The binder covers a largely helical surface of its target, an ArsR/SmtB family transcription factor from an uncultured Roseobacter species. Leucines and aromatic rings make up much of this surface, with charged side chains among them. The binder is a 63-residue miniprotein with two helices joined by a loop. All structures and effects on binding described here are a model's predictions, and none has been measured.

Target sequence: MAENDIFRALADPTRRAIFEKLAAGSMNASALRKGMEISQPAMSQHLSILRDAKLVRQERQGRFVNYEVDPEGLTLIVHWLAKYHTFWPSRIADLKVLLKEIDQ

Starting binder sequence: MSPEEKRERIERLADRLDDVFDDLLEDFRESPFGSGDDEGRAMFEAIESLKRAALALLERRLR

Structure prediction before any mutation:
């Protein structure tokens, strides 16, 4: 269920671009819009969808809100992959180990 | 751990992560989820984005 939210959230190429930009560094919504042809309301909607899927989270910095990748989203996708382990069993163990190292 | 040892470890992790995701995407294509319909293609692209995000998070550790 929660894992399906991740796939729906990343089905949109704009949301994929936003997610990947935030993986490279946290930033606020205004900075994300720089160089993208999307309105402020559309960006707000994209960020809400990504947040609800646990792919990004908010970080308050004074009066401003920054966004960053939420490690919970990576954990949820590993759970989805484990559900269907018969298609890729050895890769799940490797992926789990490698994703833990990202948090180091 | 010296800065050079940390860089080498992170580079090895990045190579390994890249390999694991590539193997996973190939298995995905051959699975029932990897059909040619819109849902399967969207799932494939989502996994690619997860791969790129994971690599970017790892690279940030070198900065």
């Amino acid at each position: 269920m929660a894992e399906n939210d991740i796939f729906r959230a990343l089905a949109d190429p704009t949301r994929r671009a936003i997610f990947e930009k935030l993986a490279a560094g946290s930033m606020n919504a205004s900075a994300l819009r720089k160089g993208m042809e999307i309105s402020q309301p559309a960006m707000s909607q994209h960020l809400s969808i990504l947040r609800d899927a646990k792919l990004v989270r908010q970080e308050r910095q004074g009066r401003f809100v920054n966004y960053e990748v939420d490690p919970e989203g990576l954990t949820l996708i590993v759970h989805w992959l484990a559900k269907y382990h018969t298609f890729w069993p050895s890769r799940i163990a490797d992926l789990k180990v490698l994703l833990k190292e990202i948090d180091q | 751990m010296s800065p050079e040892e940390k860089r080498e470890r992170i580079e090895r992790l990045a190579d390994r992560l890249d390999d694991v995701f590539d193997d996973l995407l190939e298995d995905f294509r051959e699975s029932p989820f990897g059909s040619g319909d819109d849902e399967g293609r969207a799932m494939f692209e989502a996994i690619e984005s997860l791969k790129r995000a994971a690599l970017a998070l790892l690279e940030r550790r070198l900065r």

At the start, the binder's first helix follows the target from W88 to E101, and its loop lies against target F87. The second helix runs from target F7 past R16, F19 and E20 to A23. Each step makes two swaps in the binder and is compared with the working design, the best one so far.

With L24M and S49T, the first variant scores below the starting design. In the first helix, methionine keeps target W88 and R91 but trades L81 for L95. In the second, threonine adds contact with target F19 but lacks the serine's hydrogen bond to E20. Binder F33 also leaves target W80 and W88. Either swap could be responsible, and neither is kept.

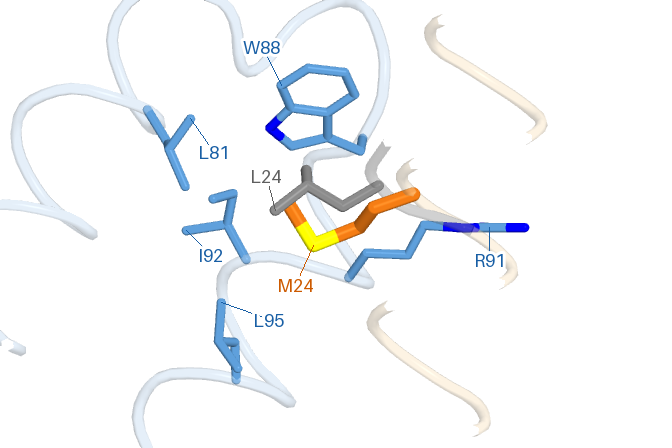
L24M beside target L81, W88, R91 and L95, with the old side chain gray, the new one orange and target residues blue. Each close-up shows one of several predicted models, with close polar atoms joined by dashes; the discussion ignores those that don't recur across predictions.

F21Y with E45A comes out far behind in the prediction. The phenylalanine in the first helix rests on target L95, whereas the tyrosine finds no lasting partner, perhaps because its hydroxyl suits that greasy spot poorly. Alanine in the second helix still touches target R16 but cannot form the glutamate's salt bridge. The starting design stays.

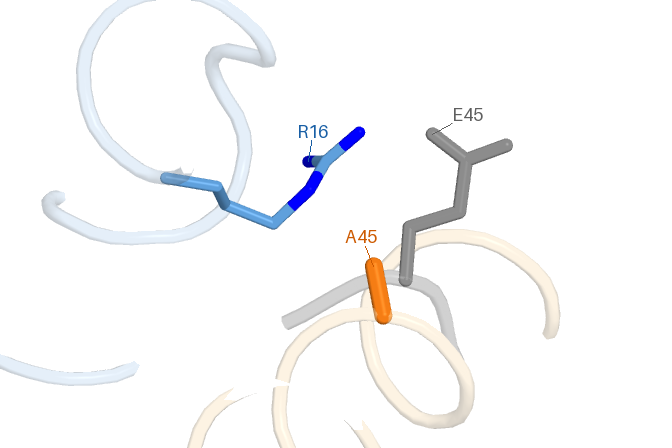
E45A next to target R16.

For V20T and A46I, the predicted effect is positive. Isoleucine in the second helix keeps the alanine's contacts with target F7 and L10 and extends to W80, plausibly filling hydrophobic space that a methyl group leaves empty. Threonine, close to valine in shape, stays against target L95 and L98 while losing D94. The isoleucine offers the easier explanation, though the credit cannot be divided. Both swaps enter the working design.

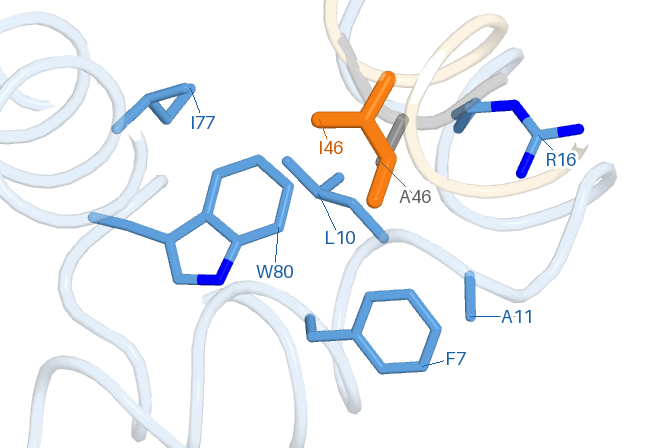
A46I among target F7, L10, A11 and W80.

The pair F21R and M43D scores far below the working design, and the model cannot place the binder with confidence. Both swaps put a charge where a hydrophobic side chain meets the target: F21 at target L95, and M43 at target F7, W80 and Y84. The cost of burying charge is a likely cause, but there are no reliable new contacts to check it against.

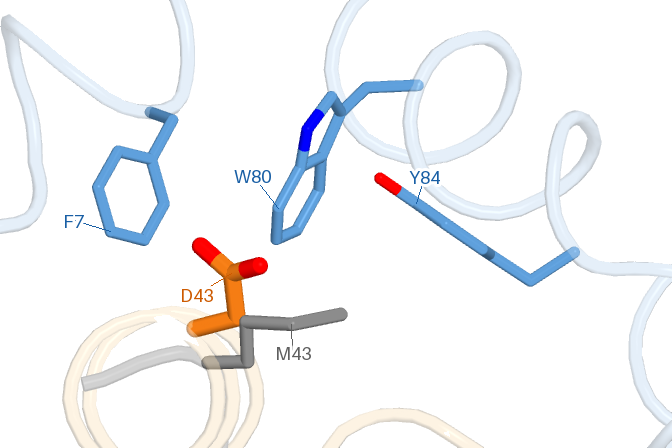
M43D near target F7, W80 and Y84, with the variant laid onto the earlier design's pose.

Combining I46Y and L57I has a strongly negative predicted effect. The tyrosine hydrogen-bonds to the target backbone at F7 and A11 but gives up W80, and binder E39 and A42 lose their hold on target F7. The ring may be too large for this site despite its new bonds. Farther along the second helix, I57 keeps target A23 and L74 and exchanges V69 for I102.

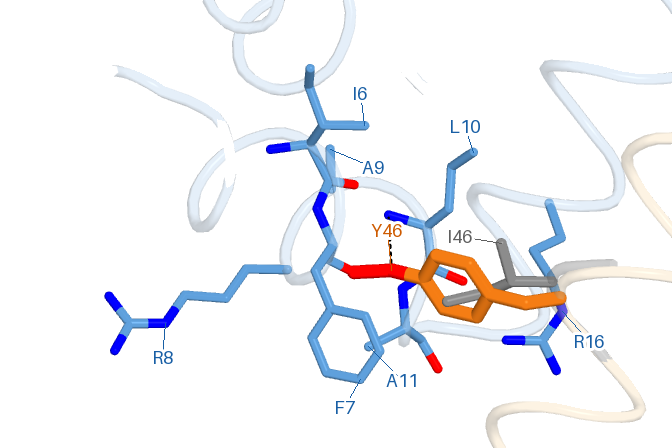
I46Y beside target F7, L10 and A11.

F21K and F33Y together fall far behind in the prediction. Lysine fails to maintain the contact with target L95. In the binder's loop, F33 nestles against target Y84, F87 and W88, while the tyrosine only grazes Y84. Both swaps add polarity and both lose hydrophobic contact, so either may contribute.

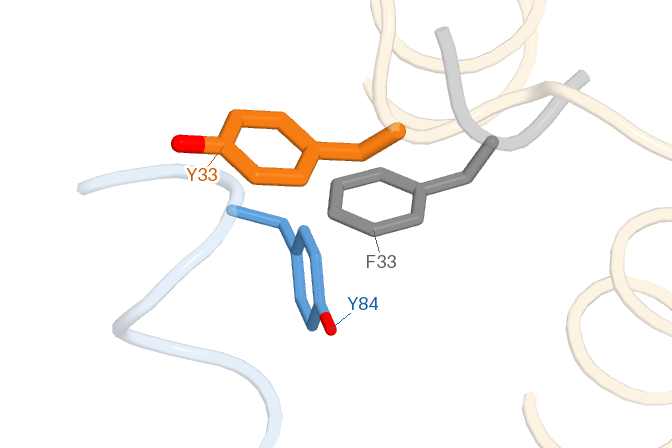
F33Y near target Y84, with the old binder laid onto the new pose.

Next come S31W and A56F, which score far below the working design. Tryptophan in the loop touches only target F87, as the serine does, and neighboring binder P32 loses that ring. Phenylalanine in the second helix adds target E20 to the alanine's contacts with A23 and A24. The contacts explain little of so large a drop, though crowding is possible at both sites.

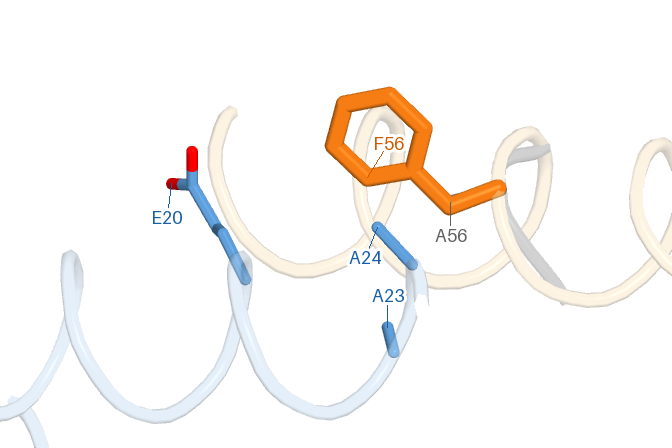
A56F against target E20, A23 and A24.

The predicted effect of L17I with A53R is strongly negative, and the binder's placement becomes uncertain. In the working design, L17 of the first helix meets target L98 and I102, and A53 of the second lies against target F19. A long, charged arginine may not fit where a methyl group does, although the altered branching at position 17 could also matter.

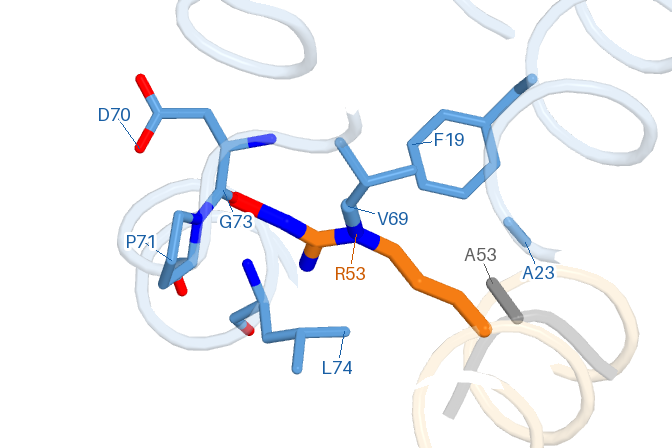
A53R near target F19, A23, V69 and L74.

Swapping in L58K and R60F, near the end of the second helix, leaves the design far behind in the prediction. The leucine only brushes target I102, and the lysine has no regular partner. R60 hydrogen-bonds to the backbone of target A23 and lies along A24 and G25, whereas phenylalanine retains just G25. An aromatic ring cannot replace that bond, which may account for part of the loss.

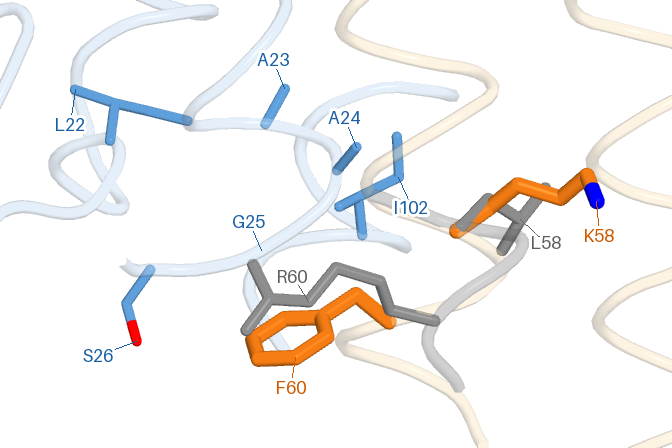
R60F and L58K with target A23, A24, G25 and I102.

A variant carrying L13V and S49Q also scores far below the working design. The shorter valine in the first helix still touches target E101 but no longer reaches L98. Glutamine gives up the serine's hydrogen bond to target E20, bonding to the backbone of R16 and touching F19 instead. The lost contacts may be worth more than their replacements.

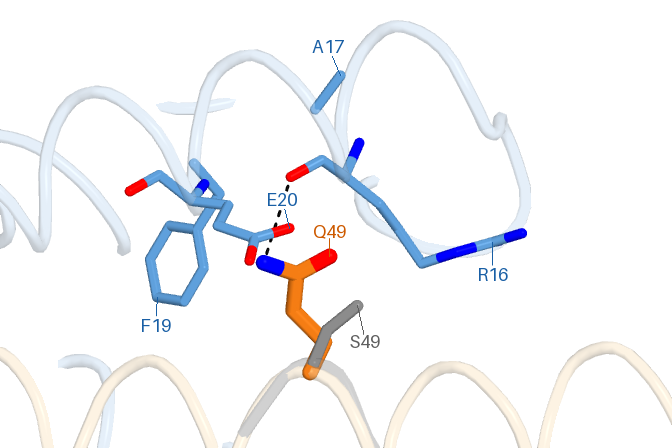
S49Q beside target R16, F19 and E20.

With F44G and S49T, the design comes out ahead in the prediction. Threonine adds target F19 to the contacts with R16 and E20, and this time the hydrogen bond to E20 survives. A hydroxyl with an adjacent methyl seems well matched to an acid beside a ring. Position 44, also in the second helix, has no consistent target contact before or after, so any contribution from the glycine is unexplained. Binder E45 loses its salt bridge to target R16. Both swaps are carried forward, making this the working design.

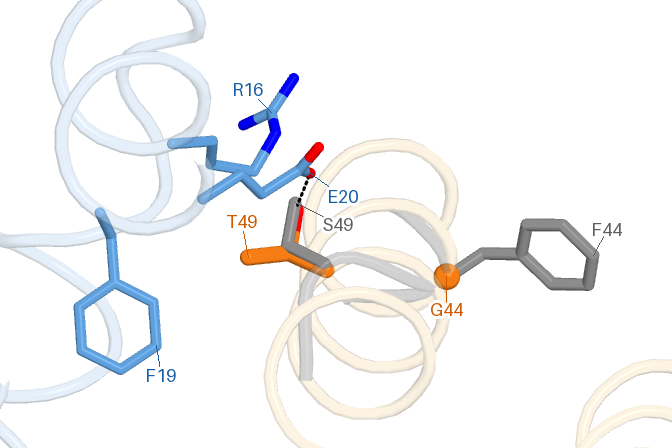
S49T and F44G, shown with target R16, F19 and E20.

Pairing F21Y with R61Q has a strongly negative predicted effect. Here the tyrosine does stay on target L95. At the end of the second helix, the arginine's contact and backbone hydrogen bond with target D103 give way to a glutamine bond to the backbone of I102. Binder R16 also loses its salt bridge to target E101, and binder T49 leaves target F19. Which swap drives these changes is unclear.

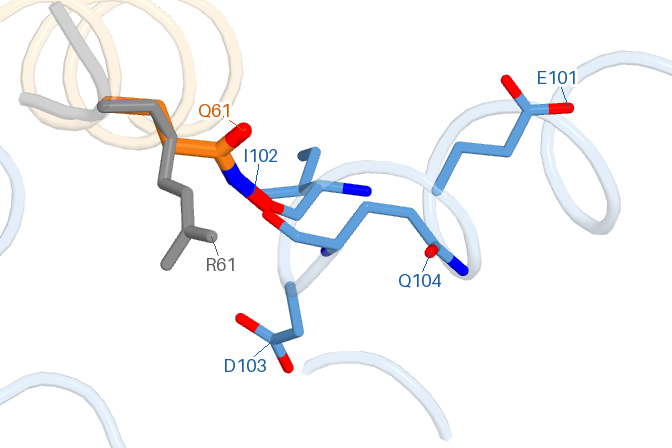
R61Q near target I102 and D103.

D23A with M43V scores about level with the working design. Alanine in the first helix still touches target R91 but loses the salt bridge. Valine keeps the methionine's contacts with target W80 and Y84 and adds F7, suggesting that a smaller hydrophobic side chain can serve here. With no predicted gain, neither swap is adopted.

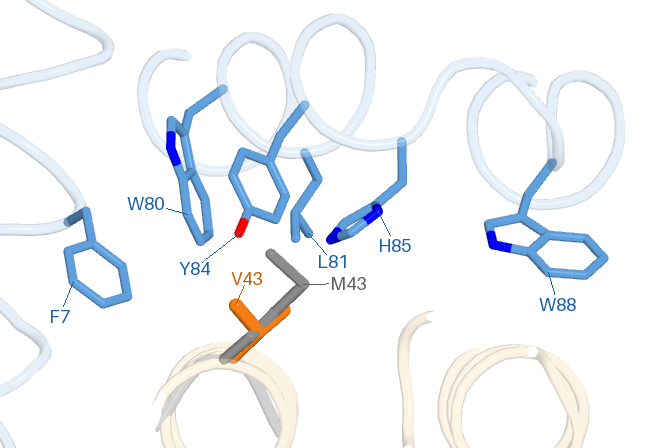
M43V among target F7, W80 and Y84.

When M43V is joined by F21Y, the predicted effect is negative. The valine meets target F7 and W80 but misses Y84. The tyrosine remains on target L95, while binder T49 again loses target F19. Since M43V is tolerated with D23A, and every variant containing F21Y has fallen behind, the tyrosine is the likelier cause.

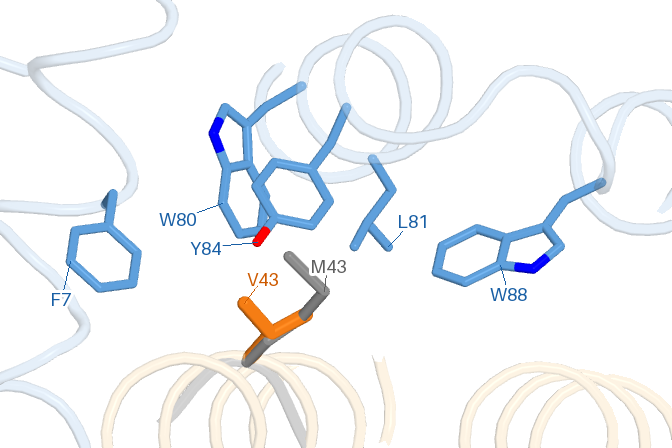
M43V beside target F7, W80 and Y84.

E45A and L50A leave the prediction essentially unchanged, and the working design stands. A45 still touches target R16, and by now the glutamate has no salt bridge to lose. Midway along the second helix, A50 keeps target I77 but loses the leucine's contact with L74. That contact appears dispensable in this setting.

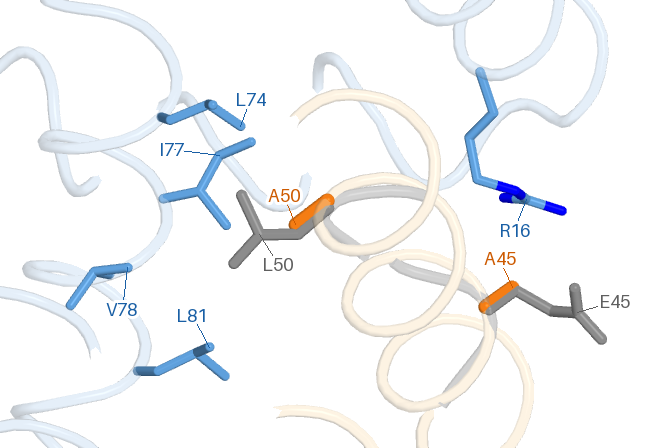
L50A and E45A with target R16, L74 and I77.

For D23A with L57I, the predicted effect is neutral, so neither is kept. Removing binder D23's salt bridge to target R91 again has no evident cost, perhaps because binder D27 also pairs with that arginine. Isoleucine keeps target A23 and L74 and adds I102. Its tolerance here points to I46Y as the main problem in their earlier pairing.

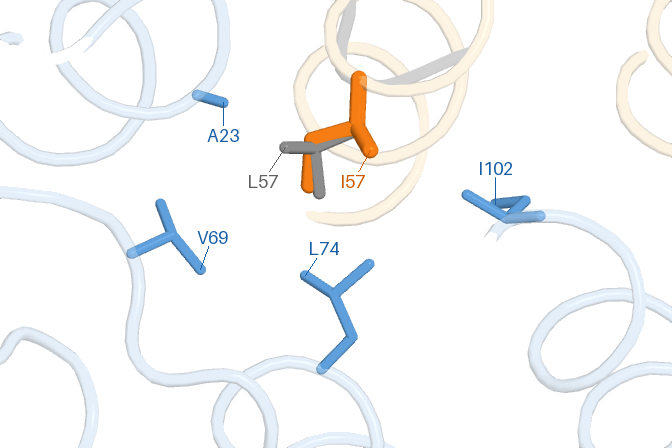
L57I among target A23, L74 and I102.

Together, L24M and L57I score below the working design. The isoleucine makes the same contacts as in the previous step. Methionine adds target L95 and a backbone hydrogen bond with W88, but binder D27 loses target W88 and binder F33 loses target Y84. Both variants with L24M fall behind, suggesting that the longer side chain unsettles the fit around the target's aromatic rings.

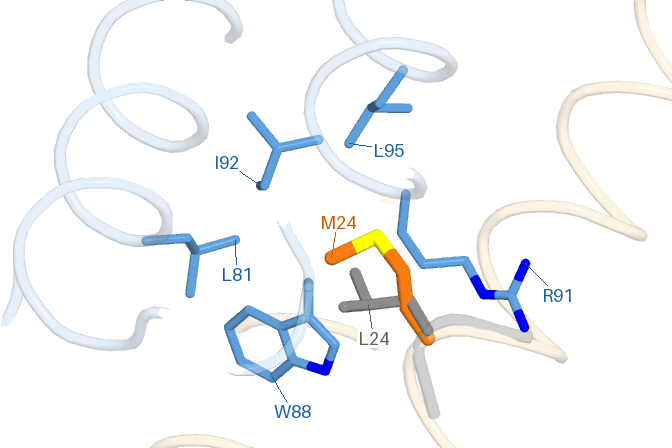
L24M beside target W88, R91 and L95.

T20L and F28K, both in the first helix, come out far behind in the prediction. Leucine adds target R91 and D94 to the threonine's contacts with L95 and L98. Lysine still lies against target W88, but replaces a ring with a flexible, charged chain. Poorer packing on the tryptophan or crowding at position 20 could be responsible, though the contacts do not establish either.

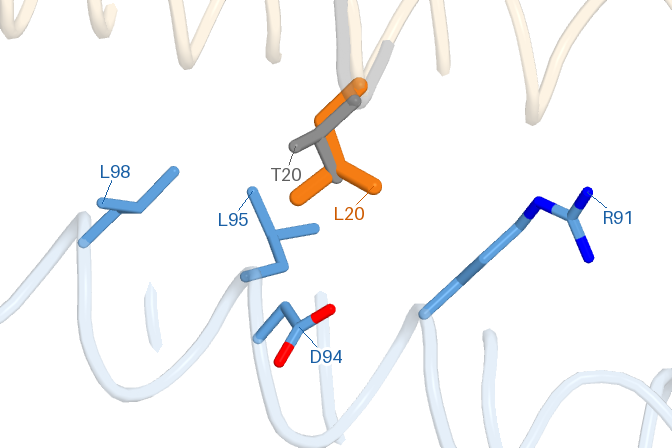
T20L against target R91, D94, L95 and L98.

The predicted effect of D27T with E45P is negative. Threonine in the first helix keeps target W88 but loses the salt bridge to R91. Proline still touches target R16, yet it can distort a helix, and neighboring binder I46 loses target F7. Since alanine is tolerated at position 45, any harm there probably comes from proline's effect on the backbone. Both swaps are dropped.

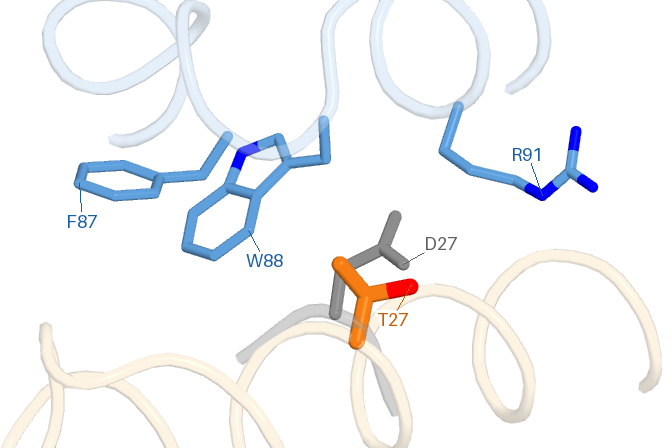
D27T near target F87, W88 and R91.

The best design overall carries V20T, A46I, F44G and S49T. It scores above the start, and its interface is predicted with confidence.

Final binder sequence: MSPEEKRERIERLADRLDDTFDDLLEDFRESPFGSGDDEGRAMGEIIETLKRAALALLERRLR

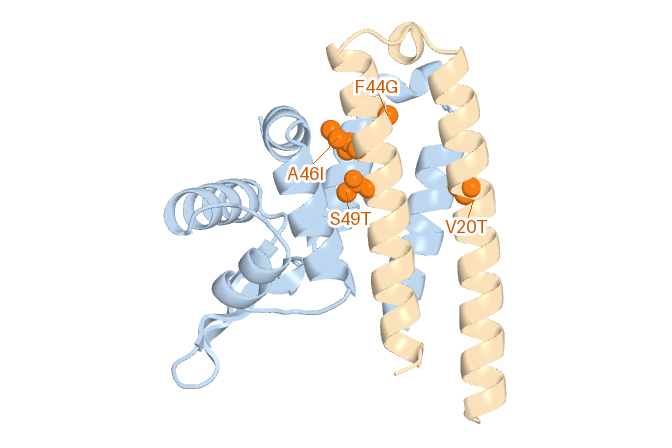
The whole final complex, with the target pale blue, the binder pale orange and side chains that differ from the start as orange spheres.

Because swaps come in pairs, preferences at single positions are inferences. The predictions favor closely fitted hydrophobic side chains across most of this surface. On the binder's first helix, that means L13 and L17 toward target L98, F21 on target L95, and L24 and F28 at target W88, with a compact threonine at position 20. The loop favors F33 against target Y84 and F87. On the second helix, the predictions favor isoleucine at 46 for target F7, L10 and W80, methionine or valine at 43, and leucine or isoleucine at 57. Alanines suit positions 53 and 56, facing target F19 and A23.

The favored polar contacts are binder T49 and R52 with target E20, binder D27 with target R91, and binder R60 and R61 with the target backbone. Binder positions 23, 45 and 50 appear more forgiving, each accepting alanine. The predictions argue against charges or added hydroxyls at the binder's aromatic contacts, a charge at 43, methionine at 24, proline at 45, and bulky side chains at 46, 53 and 56. They favor modest additions that preserve the surrounding fit, since several larger side chains gain contacts in designs that still fall behind.